# Changing a minibinder against the heme oxygenase BphO

The target is the bacteriophytochrome heme oxygenase BphO from Paramagnetospirillum.

Target sequence: MACLVRGPITAELYARSLSALYALHAPLEDVFSAHLGGDDFVPARRSLDLAHDLEVLGHDAAKVAPVWNGRRPDGLAAYVGMRYVIEGSALGGAMIAPQLIRRLPPEALDACRFFTFQMEGQQWPRFWRLVDGLGPIDVHQACDAAVGLFTEIEDLWAAFRQR

Starting minibinder: MSLEEVEEFPNALILIFKISEKKKAIIVLRVKPDGDGTYSAALRIYEKVGDKVLPIGYIELLGFETEEDAKEFLDDVKEDIEEAFS

Predicted structure:
Amino acid sequence: MACLVRGPITAELYARSLSALYALHAPLEDVFSAHLGGDDFVPARRSLDLAHDLEVLGHDAAKVAPVWNGRRPDGLAAYVGMRYVIEGSALGGAMIAPQLIRRLPPEALDACRFFTFQMEGQQWPRFWRLVDGLGPIDVHQACDAAVGLFTEIEDLWAAFRQR
Amino acid sequence: MSLEEVEEFPNALILIFKISEKKKAIIVLRVKPDGDGTYSAALRIYEKVGDKVLPIGYIELLGFETEEDAKEFLDDVKEDIEEAFS
Repeated sequence: MACLVRGPITAELYARSLSALYALHAPLEDVFSAHLGGDDFVPARRSLDLAHDLEVLGHDAAKVAPVWNGRRPDGLAAYVGMRYVIEGSALGGAMIAPQLIRRLPPEALDACRFFTFQMEGQQWPRFWRLVDGLGPIDVHQACDAAVGLFTEIEDLWAAFRQR
Repeated sequence: MSLEEVEEFPNALILIFKISEKKKAIIVLRVKPDGDGTYSAALRIYEKVGDKVLPIGYIELLGFETEEDAKEFLDDVKEDIEEAFS
């Protein structure tokens, strides 16, 4: 008899969590890419990993709804504030990943690109160095944008908690 | 960066890290009811610089069948964080 793991996460509920993450990352990454061209500030394409993970679980990422449709950054300070939230969220994802993977059923173990790869690209230290290389920015505007995005993320996740 | 304080509450764990003399990181681990009888586990990261607190990260997992399961998940995450950053 196989050992029962206490506190398992079902593939269906894991896919719902991935769907909520995709609903945020896909549109937000498009907005970030349109805001900046061709430099190290272009965010990692985490939505590609999420789409792959959803496909492994039999879910079509193109059908994920609702999607984030919040305020676009207006200027560099707002962009930096919103990027802080996304880069910090990736760090948070890396912190929970070991315990998440232990609780996944076998069919979900190939659906872990998002949670296992986000730290391998050195994204957090690279983002900090880029921010340090900027001149003075309006800290109030950056903070306001970060708080706004946080609120929008919480509202989005509420839609995915509903059954 | 070094672990400075751990605070425990019924549905939350708070870890406070000293980054420098004036900068701290605050990690909040919370269990939240989902309204359908399941529970989610959320991790929030804040940066405190002087008197200002800035939210810098948020991740959540849906799909714990019981509050106890979500709490056990976050207790295990807390232990991993303590080992990595203490």

Every structure and outcome here comes from computational prediction, and none was measured in a binding experiment.

## Round 1: I56V

The binder's Ile56, on strand 5, rests against the target's Tyr84 and Trp124. Shortening it to valine leaves predicted binding about the same. Valine reaches both aromatic rings, so the extra carbon seems dispensable. The starting design stays in place.

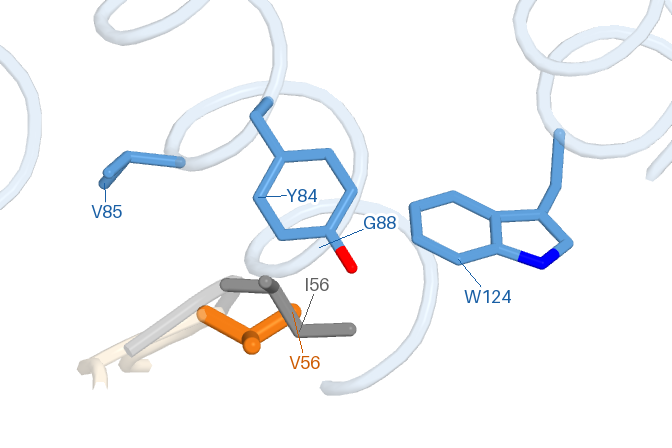
I56V beside the target's Tyr84 and Trp124, with the old side chain in gray, the new one in orange and target residues in blue. Each close-up shows one of several predicted models, with close polar atoms joined by dashes; the discussion ignores those that don't recur across predictions.

## Round 2: L62E

Further along strand 5, Leu62 touches the target's Arg16, Trp157, Phe160 and Arg161, and its backbone hydrogen-bonds to the target's Ser17. Glutamate here is predicted to impair binding. It forms a salt bridge with Arg16 but gives up both aromatic contacts and the backbone bond. The new charge pair probably cannot repay that loss.

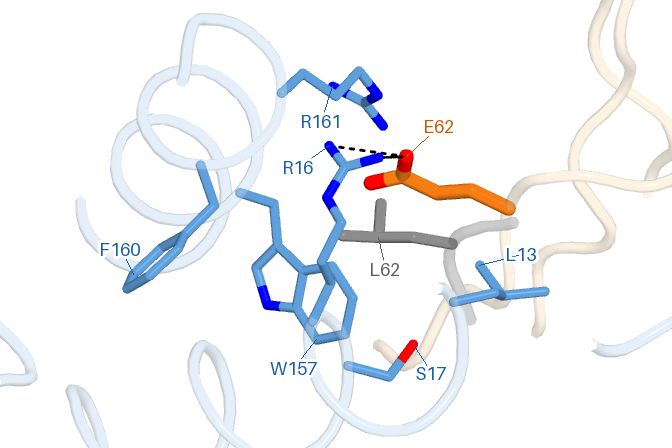
L62E among the target's Arg16, Ser17, Trp157, Phe160 and Arg161.

## Round 3: L62W

Tryptophan now replaces the same leucine, next to the target's Trp157 and Phe160. The design ranks worse. The large ring keeps the backbone bond to Ser17 and reaches the target's Ala20, but, like glutamate, it loses Trp157. Leucine's particular fit may matter more than hydrophobic bulk alone.

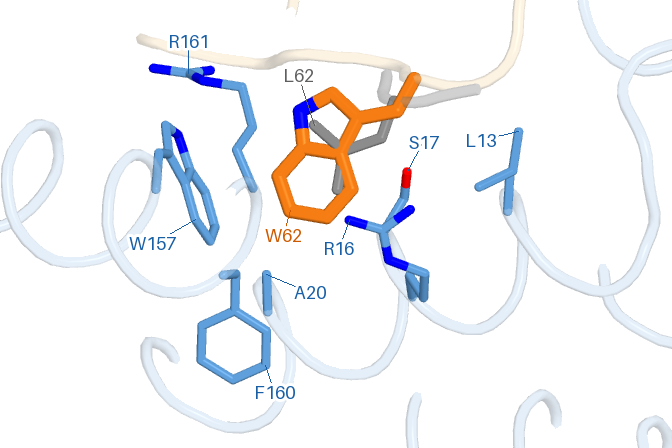
L62W with the target's Ser17, Ala20, Trp157 and Phe160.

## Round 4: D36Y

Asp36 sits in a binder loop, only grazing the target's Arg16 and Arg161. With tyrosine, computed binding goes down. The ring lies against both arginines, but the binder's Asp34 loses touch with Arg161 and its Leu62 with the target's Phe160. The ring may displace its neighbors, and it also removes a negative charge from a positive patch.

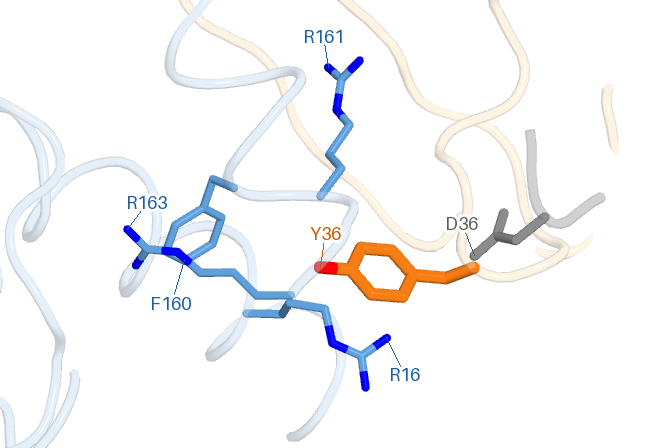
D36Y near the target's Arg16, Phe160 and Arg161.

## Round 5: L43Y

On strand 4 of the binder, Leu43 meets the target's Met95 and Ile96. Swapping in tyrosine brings a large predicted loss. Tyrosine keeps only Ile96, while the binder's Ile45 separates from the target's Leu91, and its Ile59 from Gly92 and Ile96. A long ring with a polar tip probably wedges this hydrophobic patch apart.

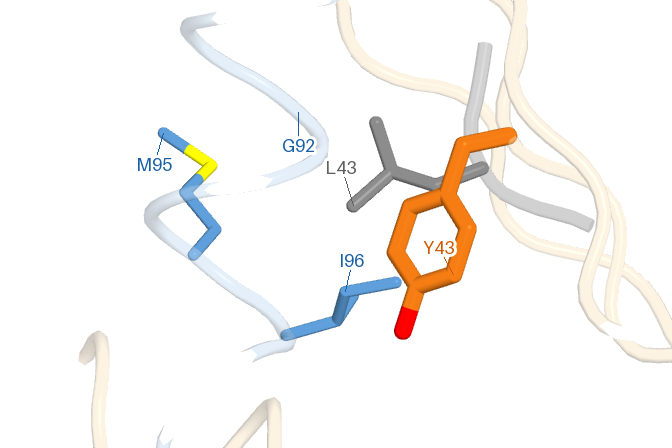
L43Y facing the target's Gly92, Met95 and Ile96.

## Round 6: L61W

The binder's Leu61, on strand 5, nestles against the target's Ile96 and Leu100. The tryptophan version ranks far worse. The ring holds on to Leu100 alone, and the binder shifts: its Leu43 leaves the target's Met95, its Ile45 leaves Leu91, and its Tyr58 loses a backbone hydrogen bond to Ser89. New contacts appear elsewhere, but the site looks too tight for tryptophan.

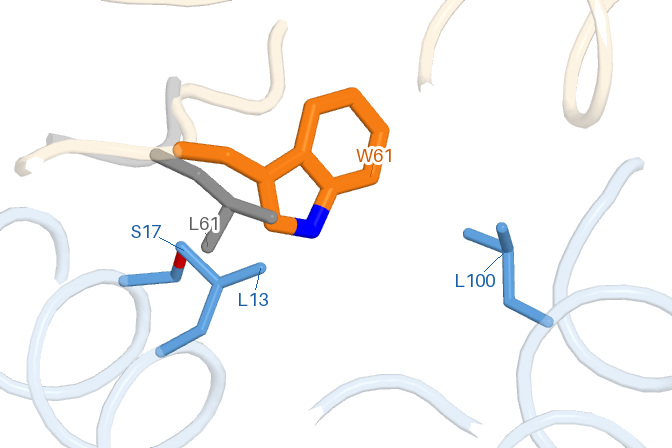
L61W near the target's Leu13, Ser17 and Leu100, with the old binder laid onto the new pose.

## Round 7: F85L

Phe85, on the binder's helix, just brushes the target's Met95. Leucine makes no real difference to computed binding. It is equally marginal to the interface, which likely explains the result, and the change is not kept.

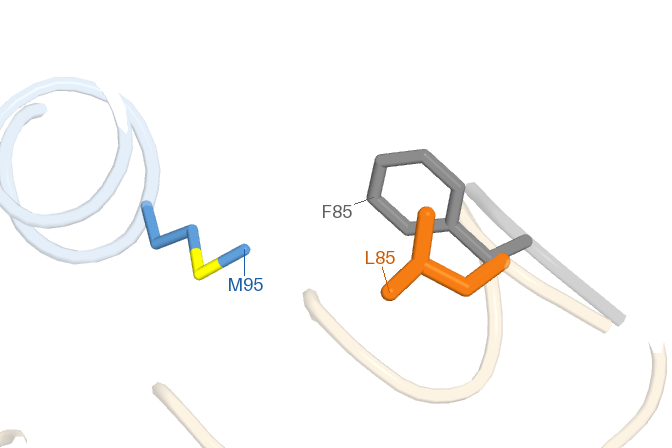
F85L beside the target's Met95.

## Round 8: L54F

Leu54, on binder strand 5, touches the target's Cys143. With phenylalanine, the design ranks about level. The ring meets the same cysteine and finds no further partner, so its added surface apparently goes unused. The starting design remains the best so far.

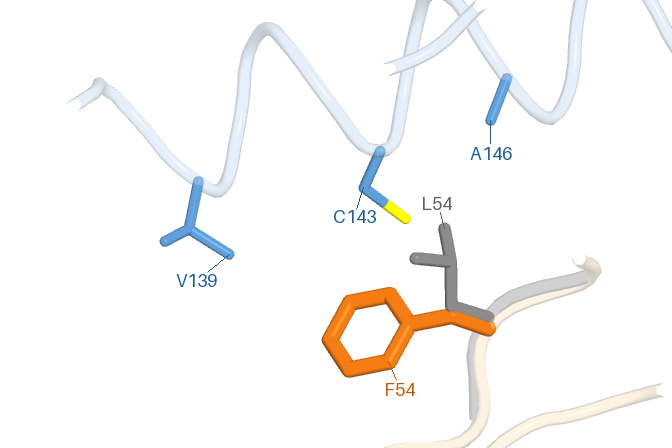
L54F near the target's Val139, Cys143 and Ala146.

## Round 9: K32Y

Lys32, on binder strand 3, holds its positive charge close to the target's Arg161, which is also positive. Tyrosine is predicted to improve binding. Its ring lies against the arginine, the binder's Ser40 joins in, and the binder's Gly35 forms a hydrogen bond with Arg161, backbone to backbone.

Replacing repulsion with a favorable contact probably outweighs what the binder's Tyr58 gives up at the target's Ser89, Phe150 and Trp157. K32Y is carried forward in the new best design so far.

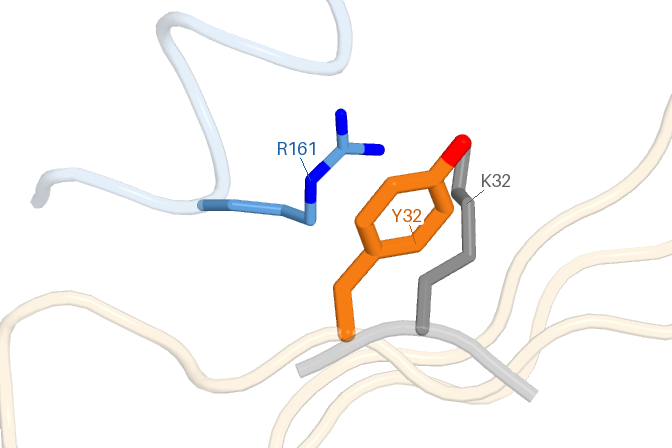
K32Y next to the target's Arg161.

## Round 10: I56V

Valine is tried again at binder position 56, where isoleucine now touches only the target's Tyr84. Computed binding holds steady. Valine contacts Tyr84 and the target's Trp124, again suggesting that either branched side chain serves. Isoleucine stays.

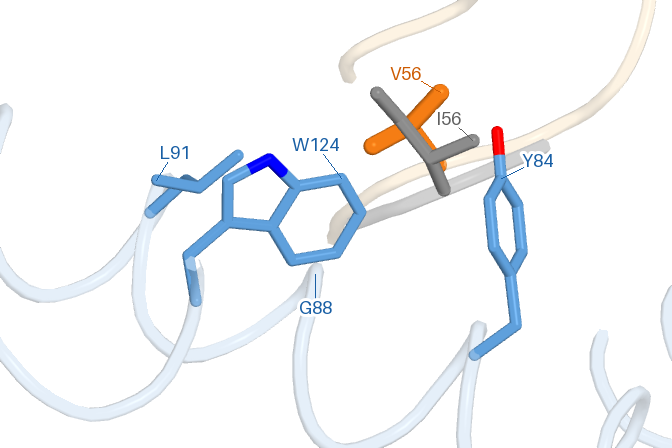
I56V with the target's Tyr84, Gly88, Leu91 and Trp124.

## Round 11: E72D

Glu72, on the binder's helix, leans on the target's Arg6 and forms a salt bridge with it. The shorter aspartate ranks about the same. The salt bridge survives, perhaps because the arginine sits in a loop and can adjust. The change is set aside.

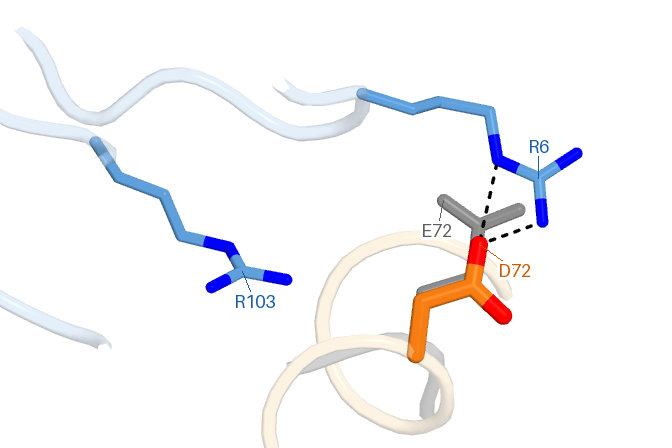
E72D near the target's Arg6 and Arg103.

## Round 12: E72A

Alanine removes the charge that the binder's Glu72 offers to the target's Arg6. There is no clear predicted gain or loss. Alanine still touches the arginine but cannot form a salt bridge, so that pairing seems to contribute little. Glutamate is retained.

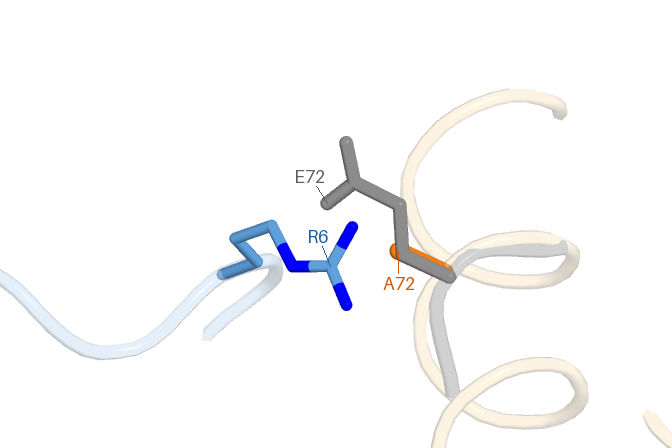
E72A beside the target's Arg6.

## Round 13: L61W

With Tyr32 in the binder, tryptophan again replaces Leu61 against the target's Ile96 and Leu100. Computed binding drops sharply. This time the ring touches both residues, yet the binder's Leu43 and Ile45 once more lose the target's Met95 and Leu91. The repeat suggests that bulk here pries neighboring contacts open.

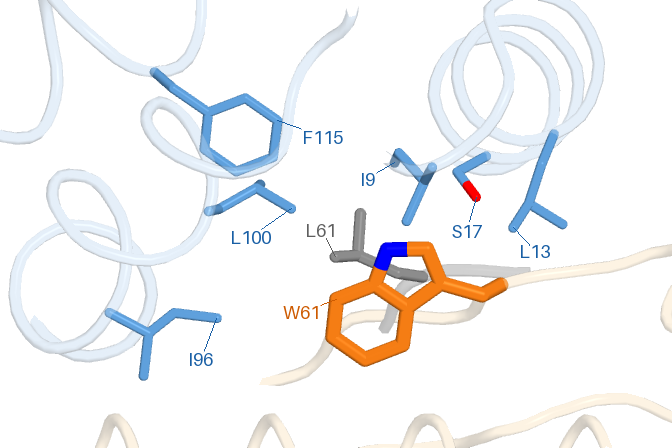
L61W among the target's Ile9, Ile96, Leu100 and Phe115.

## Round 14: E60K

Glu60, on binder strand 5, lies against the target's Trp157 and forms a salt bridge with its Arg161. Reversing the charge is predicted to impair binding severely. Lysine keeps Trp157 but loses the arginine, as do the binder's Tyr32 and Gly35. The binder's Asp34 picks up a salt bridge to Arg161, but repulsion from the lysine probably unsettles the surrounding network.

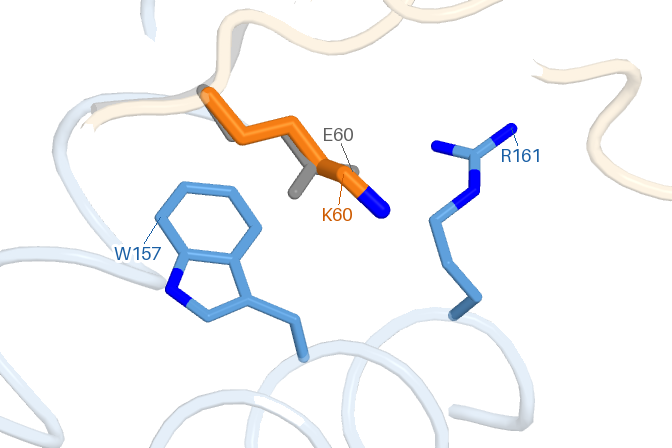
E60K with the target's Trp157 and Arg161.

## Round 15: R44K

Arg44, on binder strand 4, touches the target's Phe150 and forms a salt bridge with Glu154, but also sits near the target's like-charged Arg161. With lysine, computed binding goes up. The salt bridge remains, and the close approach to Arg161 disappears.

The binder's Tyr58 also trades some contacts, regaining the target's Phe150 and the backbone bond to Ser89. The slimmer lysine may both ease repulsion and make room for that tyrosine. R44K joins K32Y in the best design so far.

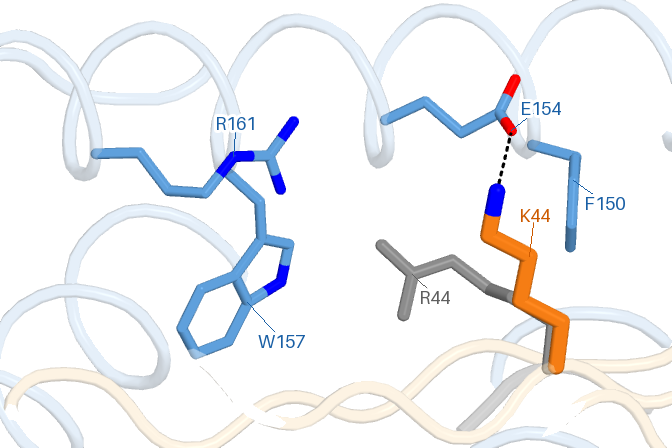
R44K among the target's Phe150, Glu154, Trp157 and Arg161.

## Round 16: L54R

The binder's Leu54 now contacts the target's Tyr84 as well as Cys143. Arginine leaves the ranking essentially unchanged. It keeps only Cys143. Since phenylalanine was also tolerated, this position appears undemanding, and leucine stays.

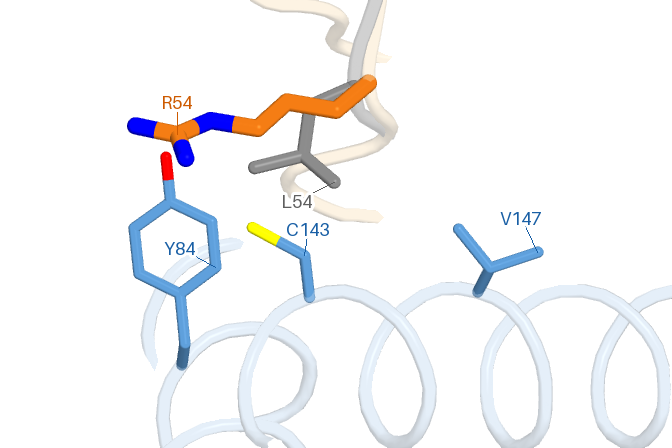
L54R near the target's Tyr84, Cys143 and Val147.

## Round 17: L61V

Valine puts a smaller side chain where the binder's Leu61 meets the target's Ile96 and Leu100. Predicted binding is about the same, and the change is not adopted. Valine loses Ile96 but keeps Leu100, and other contacts hold. This site seems to forgive a small gap much more readily than crowding.

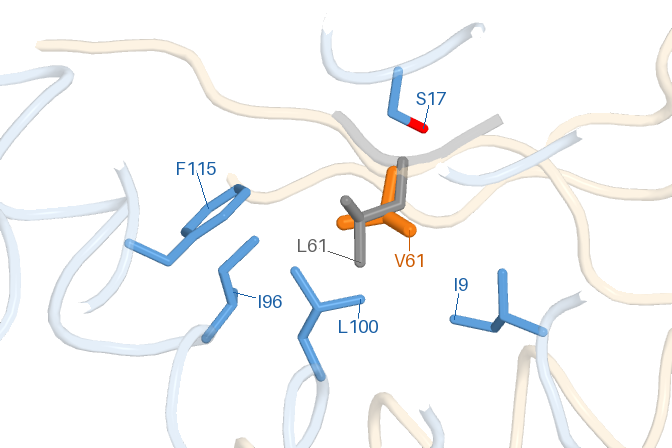
L61V with the target's Ile96, Leu100 and Phe115.

## The resulting design

The best design overall carries K32Y/R44K. It ranks better than the start, and its interface is predicted with confidence.

Final minibinder: MSLEEVEEFPNALILIFKISEKKKAIIVLRVYPDGDGTYSAALKIYEKVGDKVLPIGYIELLGFETEEDAKEFLDDVKEDIEEAFS

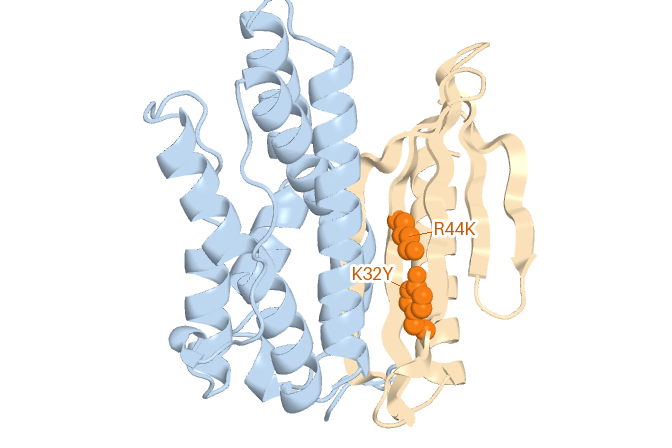
The whole final complex, with the target in pale blue, the binder in pale orange and the side chains changed by K32Y/R44K as orange spheres.

## What BphO wants from a binder

The predictions favor compact hydrophobic side chains against the target's Leu91, Met95, Ile96 and Leu100. Binder Leu43, Ile45, Ile59 and Leu61 cover this surface. Valine also serves at 61, but tyrosine at 43 and tryptophan at 61 bring large predicted losses. Binder position 62, beside the target's Trp157 and Phe160, favors leucine over both glutamate and tryptophan.

Around the target's Arg161, the predictions favor careful placement of charge: glutamate at binder position 60, tyrosine at 32, aspartate over tyrosine at 36, and lysine at 44 to pair with the target's Glu154. Positive charge crowding Arg161 is the thing to avoid. Binder Tyr58 and Phe73 also make broad contacts, though neither was varied.

Binder positions 54, 56, 72 and 85 tolerate the changes tried without a predicted gain. The modelled interface depends more on snug hydrophobic packing and on a welcoming environment for the target's Arg161.